Student: The target is a non-heme iron oxygenase ferredoxin subunit from Bdellovibrionota.

Target sequence: MEYKVARVDQVEPGSCLAVNAGDFELVLFCHADGSYSALEDCCSHADVQLSLGTFENGEIECVAHGARFDARTGKALCMPAVKAVASYQVKIVDQDIFIVLPN

Starting nanobody, numbered sequentially along the chain: DVQLVESGGGLVQPGGSLRLSCAYSGSTSGIFSFDWYRQAPGKERELVAGIIYVAADNADSTNYADSVKGRFTISRDSAKNTVYLQMNSLKPEDTAVYYCNADLRLRGRRYDYWGQGTQVTVSS

Predicted structure:
Amino acid sequence: MEYKVARVDQVEPGSCLAVNAGDFELVLFCHADGSYSALEDCCSHADVQLSLGTFENGEIECVAHGARFDARTGKALCMPAVKAVASYQVKIVDQDIFIVLPN
Amino acid sequence: DVQLVESGGGLVQPGGSLRLSCAYSGSTSGIFSFDWYRQAPGKERELVAGIIYVAADNADSTNYADSVKGRFTISRDSAKNTVYLQMNSLKPEDTAVYYCNADLRLRGRRYDYWGQGTQVTVSS
Repeated sequence: MEYKVARVDQVEPGSCLAVNAGDFELVLFCHADGSYSALEDCCSHADVQLSLGTFENGEIECVAHGARFDARTGKALCMPAVKAVASYQVKIVDQDIFIVLPN
Repeated sequence: DVQLVESGGGLVQPGGSLRLSCAYSGSTSGIFSFDWYRQAPGKERELVAGIIYVAADNADSTNYADSVKGRFTISRDSAKNTVYLQMNSLKPEDTAVYYCNADLRLRGRRYDYWGQGTQVTVSS
């Protein structure tokens, strides 16, 4: 299933936006190069939204414990083993941003 | 609802191998990641290995605790709805109950699924 979650003018390069796709709470990233990615909006180590953290250089840092994740893949980047977060495909159609969920 | 069932545990000598299986069933379409945890007597449950589908790569990615890196391999067979943990070069320190875990967040609710566990004993 594809869900319209935002328009392109709602998120600037270098920023992220909390969005909903059906029942899923996600964070949409607009990277400096204008490309997009989407992750689950929950830090795997703490019960906080990733969208409240710091998005820099393709990495999202959780506010709770400073855990860092690759904003494109959801892979954990910190030294202690930390559970990765789920990633989702993003499609752009004209000015609309869609996130693809499994059926 | 989601069910996870572990199997493949047992008694093995140091240096031996075991393959654990985690069969998953139910409403699993929103679950992209599975983890293996273990808990030794008197210790806290610790993450051993994880596998997650990375949409950008259209491929699974894996991660491991330092204590098992190079010895354990997590994999997934989506056609069989099963996650595996191949454990090689087993040590007495690997003795624990091993648990399969998956979680899902919907509308701010956390759905956390655990199996009942399978015992692995590495006897010296």

Tutor: Every structure and every effect on binding here comes from computation rather than measurement.

Student: What does A55F+G108H do to the binder?

Tutor: Predicted affinity falls, so we keep the starting design. A55, in CDR2, lies against the target's S87, Y88 and Q89, with backbone hydrogen bonds to S87 and Q89. The backbone of G108, in CDR3, bonds to target E25. The variant has no reliable placement on the target, and either new ring might be crowding a close approach.

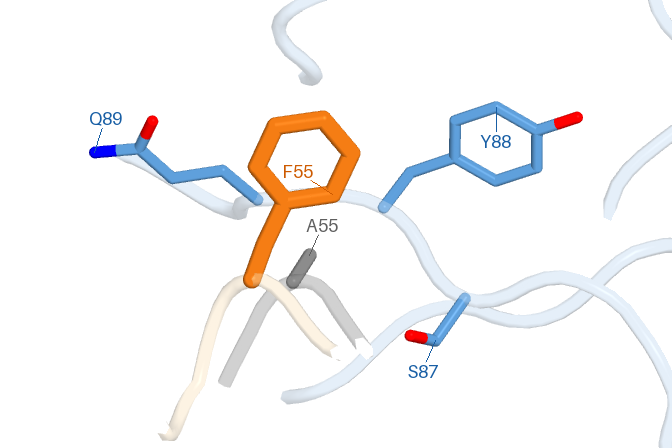
Binder substitution A55F beside target S87, Y88 and Q89, with the old side chain gray, the new one orange and target residues blue. Here and below, any dashes link polar atoms that lie close in one sampled model; the text counts only contacts that most of the models share.

Student: How about R105N+L106I, in CDR3?

Tutor: The predicted effect is positive, and this becomes the working design. R105 rested against target C42, whereas N105 meets target F24 and hydrogen-bonds to Y88. L106 touched target D23 and F24, but I106 keeps no lasting contact.

The pose also shifts. Binder R110 gains a salt bridge to target E40, and binder Y37 and D103 settle against target K83. Binder D35 stops leaning on K83, and F32 leaves target Y88 and P102. A short amide may suit the spot between those aromatic rings, though the benefit could come from either substitution.

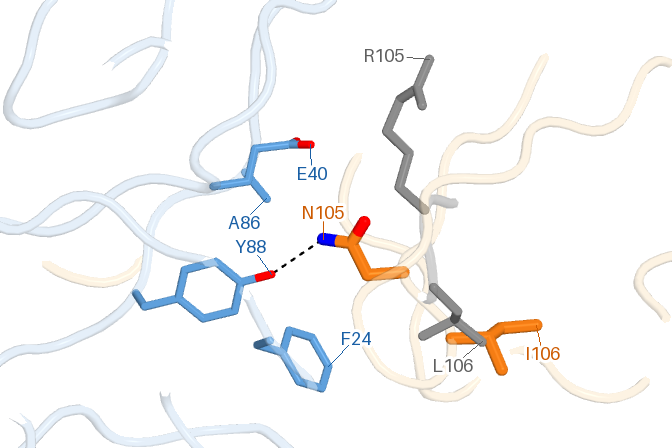
R105N+L106I with target F24, E40, A86 and Y88, the old binder overlaid on the new pose.

Student: And S29T+R110K?

Tutor: Computed binding goes down sharply, and the pose becomes uncertain. S29, in CDR1, has no stable contact in the working design, while R110 reaches both target E40 and the backbone of A84. Lysine keeps the charge but may be unable to bridge those partners as arginine's broad, branched tip does. T29 could also contribute.

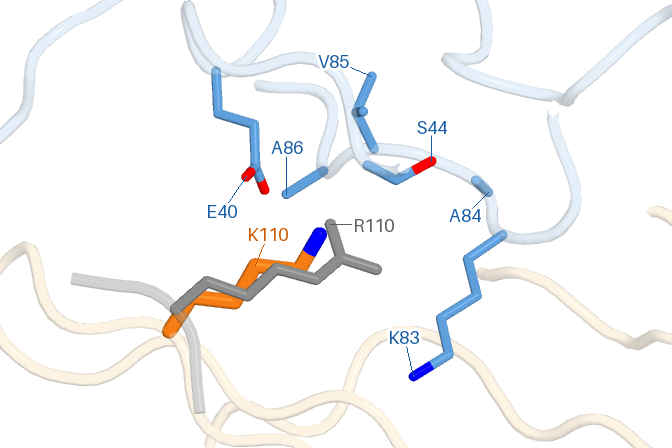
R110K near target E40, S44 and K83 through A86.

Student: What happens with A55Y+G108I?

Tutor: It ranks much worse in the prediction. In the working design, A55 bonds through its backbone to target S87 and nestles against Y88 and Q89, while G108 only grazes target D23 and F24. No dependable complex emerges with the larger residues, so crowding is only a guess.

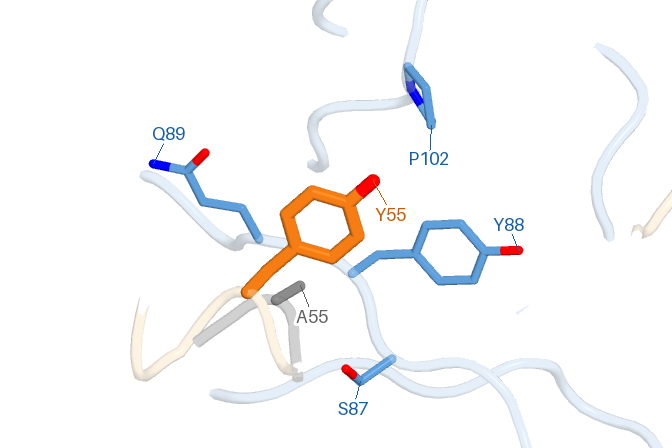
A55Y among target S87, Y88, Q89 and P102.

Student: What about G108L+D112G?

Tutor: This variant comes out behind in the prediction. L108 does make contact with target F24 and E25, but removing the CDR3 aspartate at 112 costs a salt bridge to target K83. Binder N105 trades target F24 and Y88 for a hydrogen bond to E40, and R107 pairs with target D23. The new contacts apparently don't repay the lost ones.

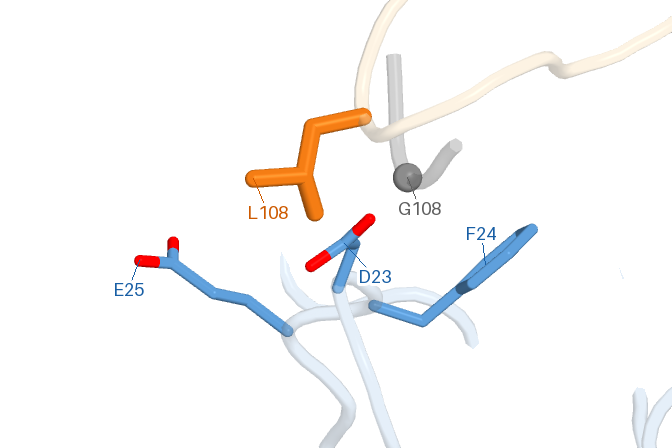
G108L next to target D23, F24 and E25.

Student: How does F32A+G108A fare?

Tutor: Predicted affinity drops steeply, and the binder finds no convincing pose. F32, in CDR1, covers target A86, and alanine would give up most of that nonpolar surface. G108 hardly meets the target, but glycine permits backbone angles that the loop may need.

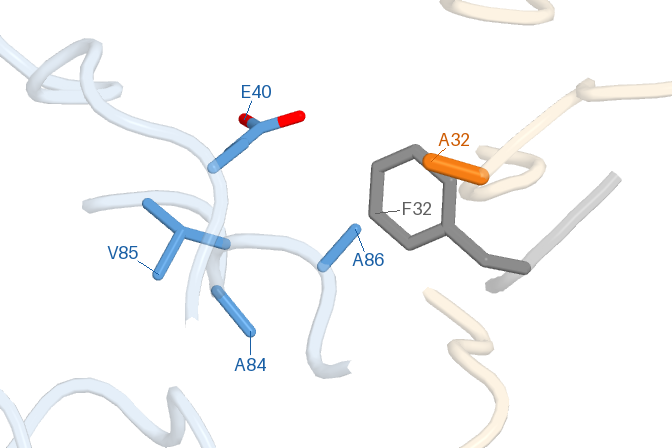
F32A near target E40, A84, V85 and A86.

Student: And A55M+A56P, side by side in CDR2?

Tutor: The predicted effect is strongly negative, with no trustworthy structure to inspect. Methionine lengthens the side chain beside target Y88 and Q89. A56 only brushes target R72, but proline restricts the backbone and could disturb the neighboring bond from A55 to target S87.

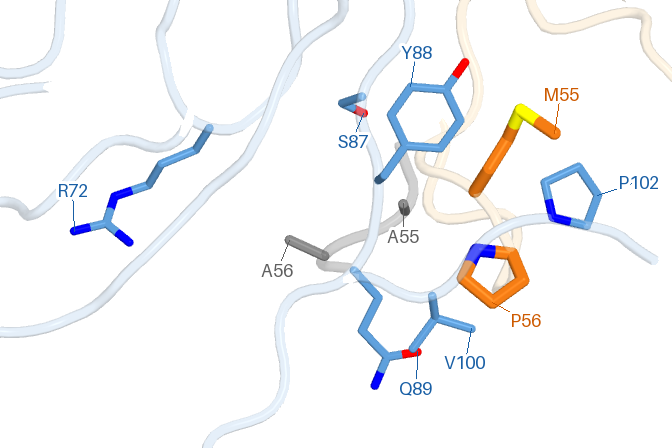
A55M+A56P with target R72, S87, Y88, Q89, V100 and P102.

Student: What comes of D103E+G108W?

Tutor: Computed binding goes down a long way, and the placement is again unresolved. D103, in CDR3, sits against target K83 and forms a salt bridge with it. Glutamate keeps the charge but carries it farther out, while tryptophan replaces a glycine near target D23 and F24. Either could upset the fit.

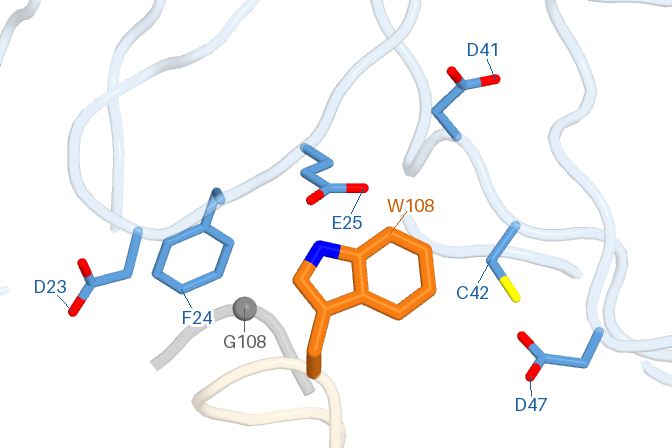
G108W near target D23, F24, E25, D41, C42 and D47, with the variant overlaid on the earlier design's pose.

Student: What about N105L+R110M?

Tutor: It lands far behind in the prediction, without a credible pose. Leucine cannot supply N105's side-chain hydrogen bond to target Y88, and methionine cannot form R110's salt bridge to target E40. Roughly similar size seems a poor substitute for the polar groups, though the two losses can't be separated.

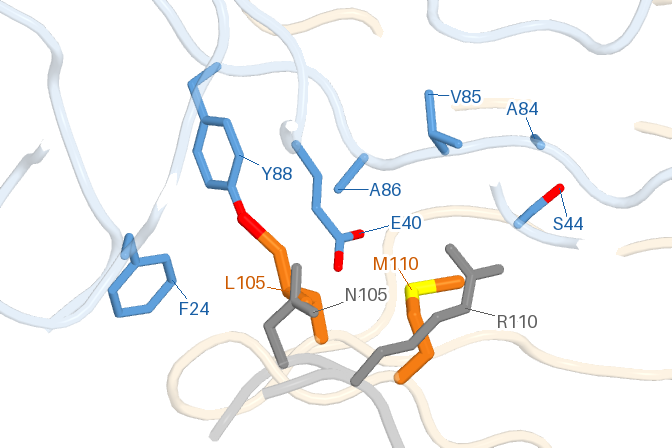
N105L+R110M with target F24, E40, S44, A84, V85, A86 and Y88.

Student: And D103L+R107D?

Tutor: Predicted affinity falls. L103 still lies against target K83 but cannot pair with its charge. Position 107, in CDR3, only skims target D23 and F24 with either residue. Binder R110 picks up target S44 and the backbone of C42, while Y37 loses target K83 and N105 loses F24 and Y88. The missing salt bridge is a plausible cause, although an acid near target D23 may also be unfavorable.

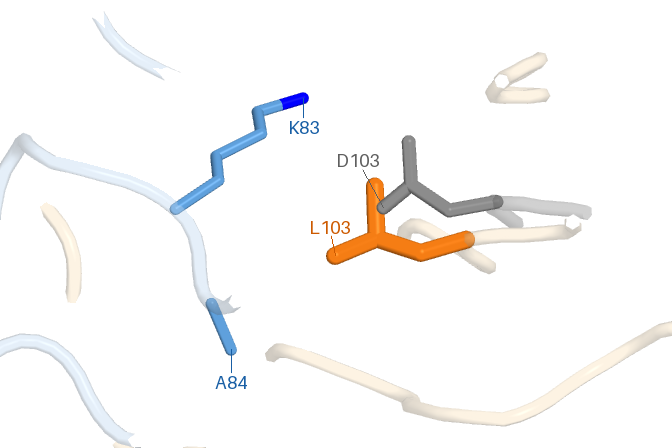
D103L beside target K83 and A84.

Student: What does I52W+Y53R do in CDR2?

Tutor: Computed binding goes up substantially, and the working design now carries this pair along with R105N+L106I. I52 touched target A84 and V85. W52 keeps A84, gives up V85, lies against K75 and hydrogen-bonds to the backbone of T73. Tryptophan offers a broad face for the lysine's hydrocarbon stem and a ring NH for a backbone carbonyl. Position 53 just grazes target S87 before and after, so the contacts point to W52, but no variant isolates it.

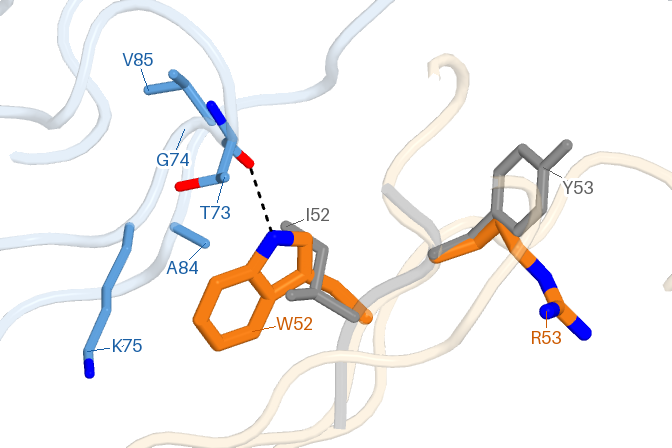
I52W+Y53R with target T73, G74, K75, A84 and V85.

Student: How about N101K+R107K?

Tutor: That ranks far worse in the prediction. N101, in CDR3, hydrogen-bonds to target K83, whereas K101 holds no steady contact. Binder Y37 and D112 also lose K83, which instead engages binder S33 and D35. Position 107 stays marginal. Adding a positive charge probably disrupts the group of residues that receives the target's lysine.

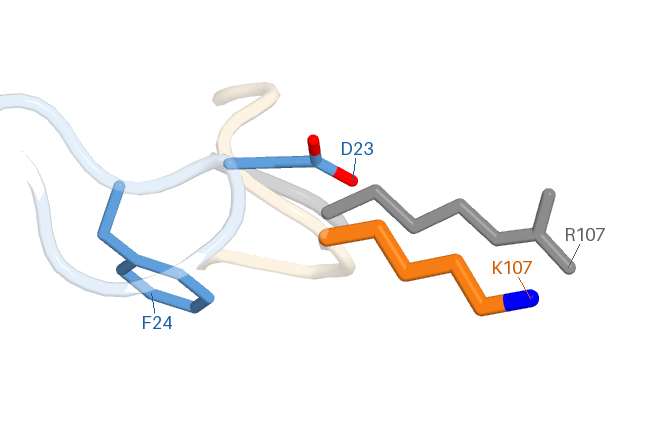
R107K near target D23 and F24.

Student: And R107Y+D112K?

Tutor: The predicted effect is negative and large. Y107 makes as little contact with target D23 and F24 as arginine did. At 112, a salt bridge to target K83 gives way to two positive charges close together. Binder D103 no longer presses against K83, and although D35 gains a salt bridge to it, repulsion likely outweighs that.

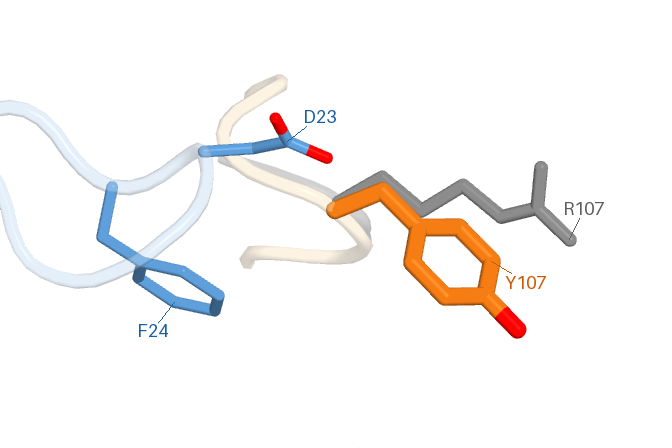
R107Y near target D23 and F24.

Student: What happens with N101F+R110D?

Tutor: Predicted affinity falls heavily. F101 loses the hydrogen bond to target K83 and scarcely reaches it. D110 gives up arginine's links to target E40 and A84, and puts a negative charge beside E40. Binder Y37 and D103 lose their close fit against K83, and N105 loses its bond to target Y88. Both substitutions look chemically mismatched.

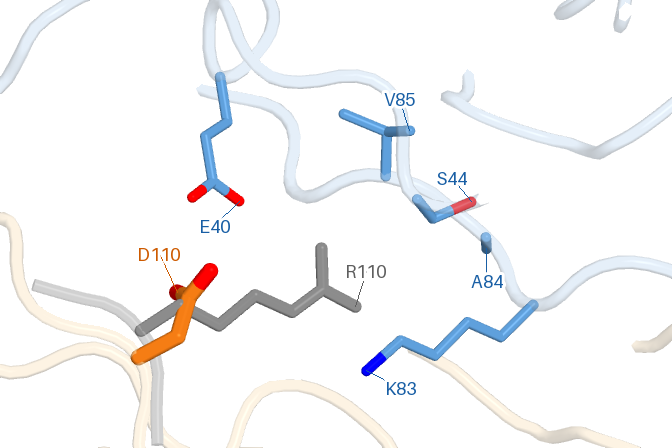
R110D near target E40, S44, K83, A84 and V85.

Student: What about A55S+R107F?

Tutor: It comes out well behind in the prediction. S55 keeps the backbone bond to target S87, adds a bond to that residue's backbone and still touches Y88, but loses Q89. F107 remains at the fringe of target D23 and F24, and binder N105 gains a bond to target E40. These contacts don't explain so large a drop.

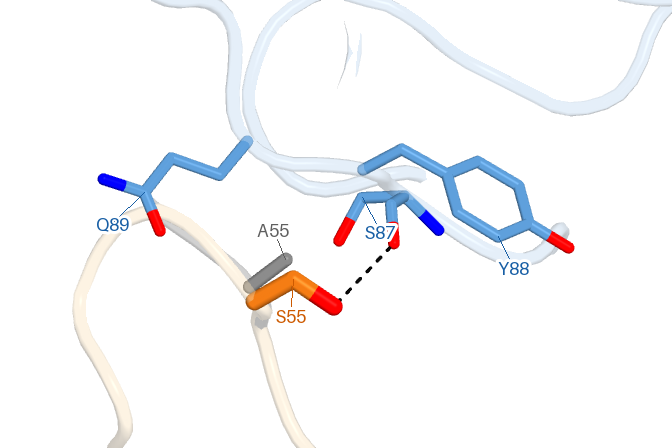
A55S beside target S87, Y88 and Q89.

Student: And F32V+G108S?

Tutor: Computed binding goes down markedly. V32 still touches target A86, while S108 meets target F24 and bonds to the backbones of D23 and E25. The smaller side chain at 32 or lost flexibility at 108 might be responsible, but the contacts show no clear cause.

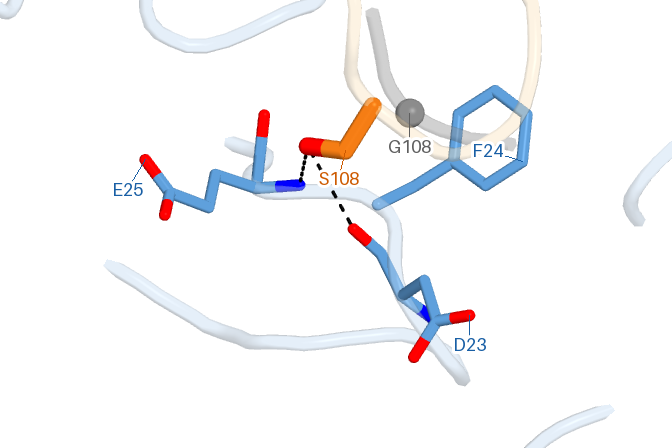
G108S next to target D23, F24 and E25.

Student: Which design is best overall?

Tutor: The one carrying I52W+Y53R+R105N+L106I. It ranks far better than the start, with moderate confidence in its predicted interface.

Final sequence: DVQLVESGGGLVQPGGSLRLSCAYSGSTSGIFSFDWYRQAPGKERELVAGIWRVAADNADSTNYADSVKGRFTISRDSAKNTVYLQMNSLKPEDTAVYYCNADLNIRGRRYDYWGQGTQVTVSS

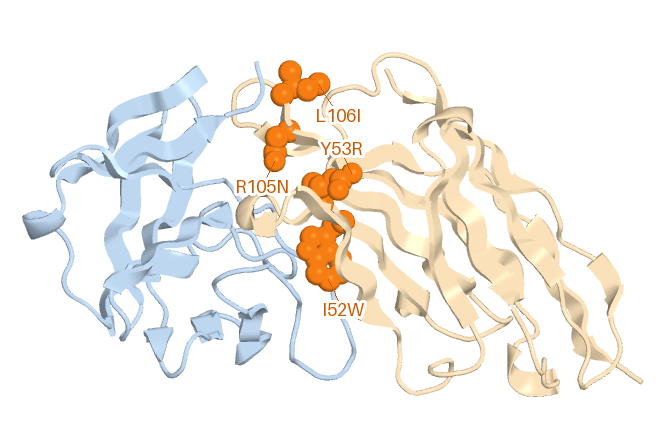
The whole final complex, with the target pale blue, the binder pale orange and side chains that differ from the start as orange spheres.

Student: So what does this target want from a binder?

Tutor: The predictions favor surrounding target K83 with acids at binder 103 and 112, an amide at 101 and the ring of Y37. They favor arginine at 110 for target E40 and the A84 backbone, and asparagine at 105 for target F24 and Y88.

In CDR2 they favor tryptophan at 52 against target T73, K75 and A84, valine at 54 against T73, and a small alanine at 55 beside S87 through Q89. Binder F32 covers target A86, while framework residues L47, N63 and D66 extend the interface over target K75, A76, M79, A81 and V82.

The predictions argue against positive charges beside target K83, an acid facing E40, nonpolar replacements for their polar partners, bulk at binder 55 and a smaller residue at 32. Every variant replacing binder G108 or R107 also ranks worse, even when it adds contacts. Since all substitutions come in pairs, these preferences for individual positions remain inferences.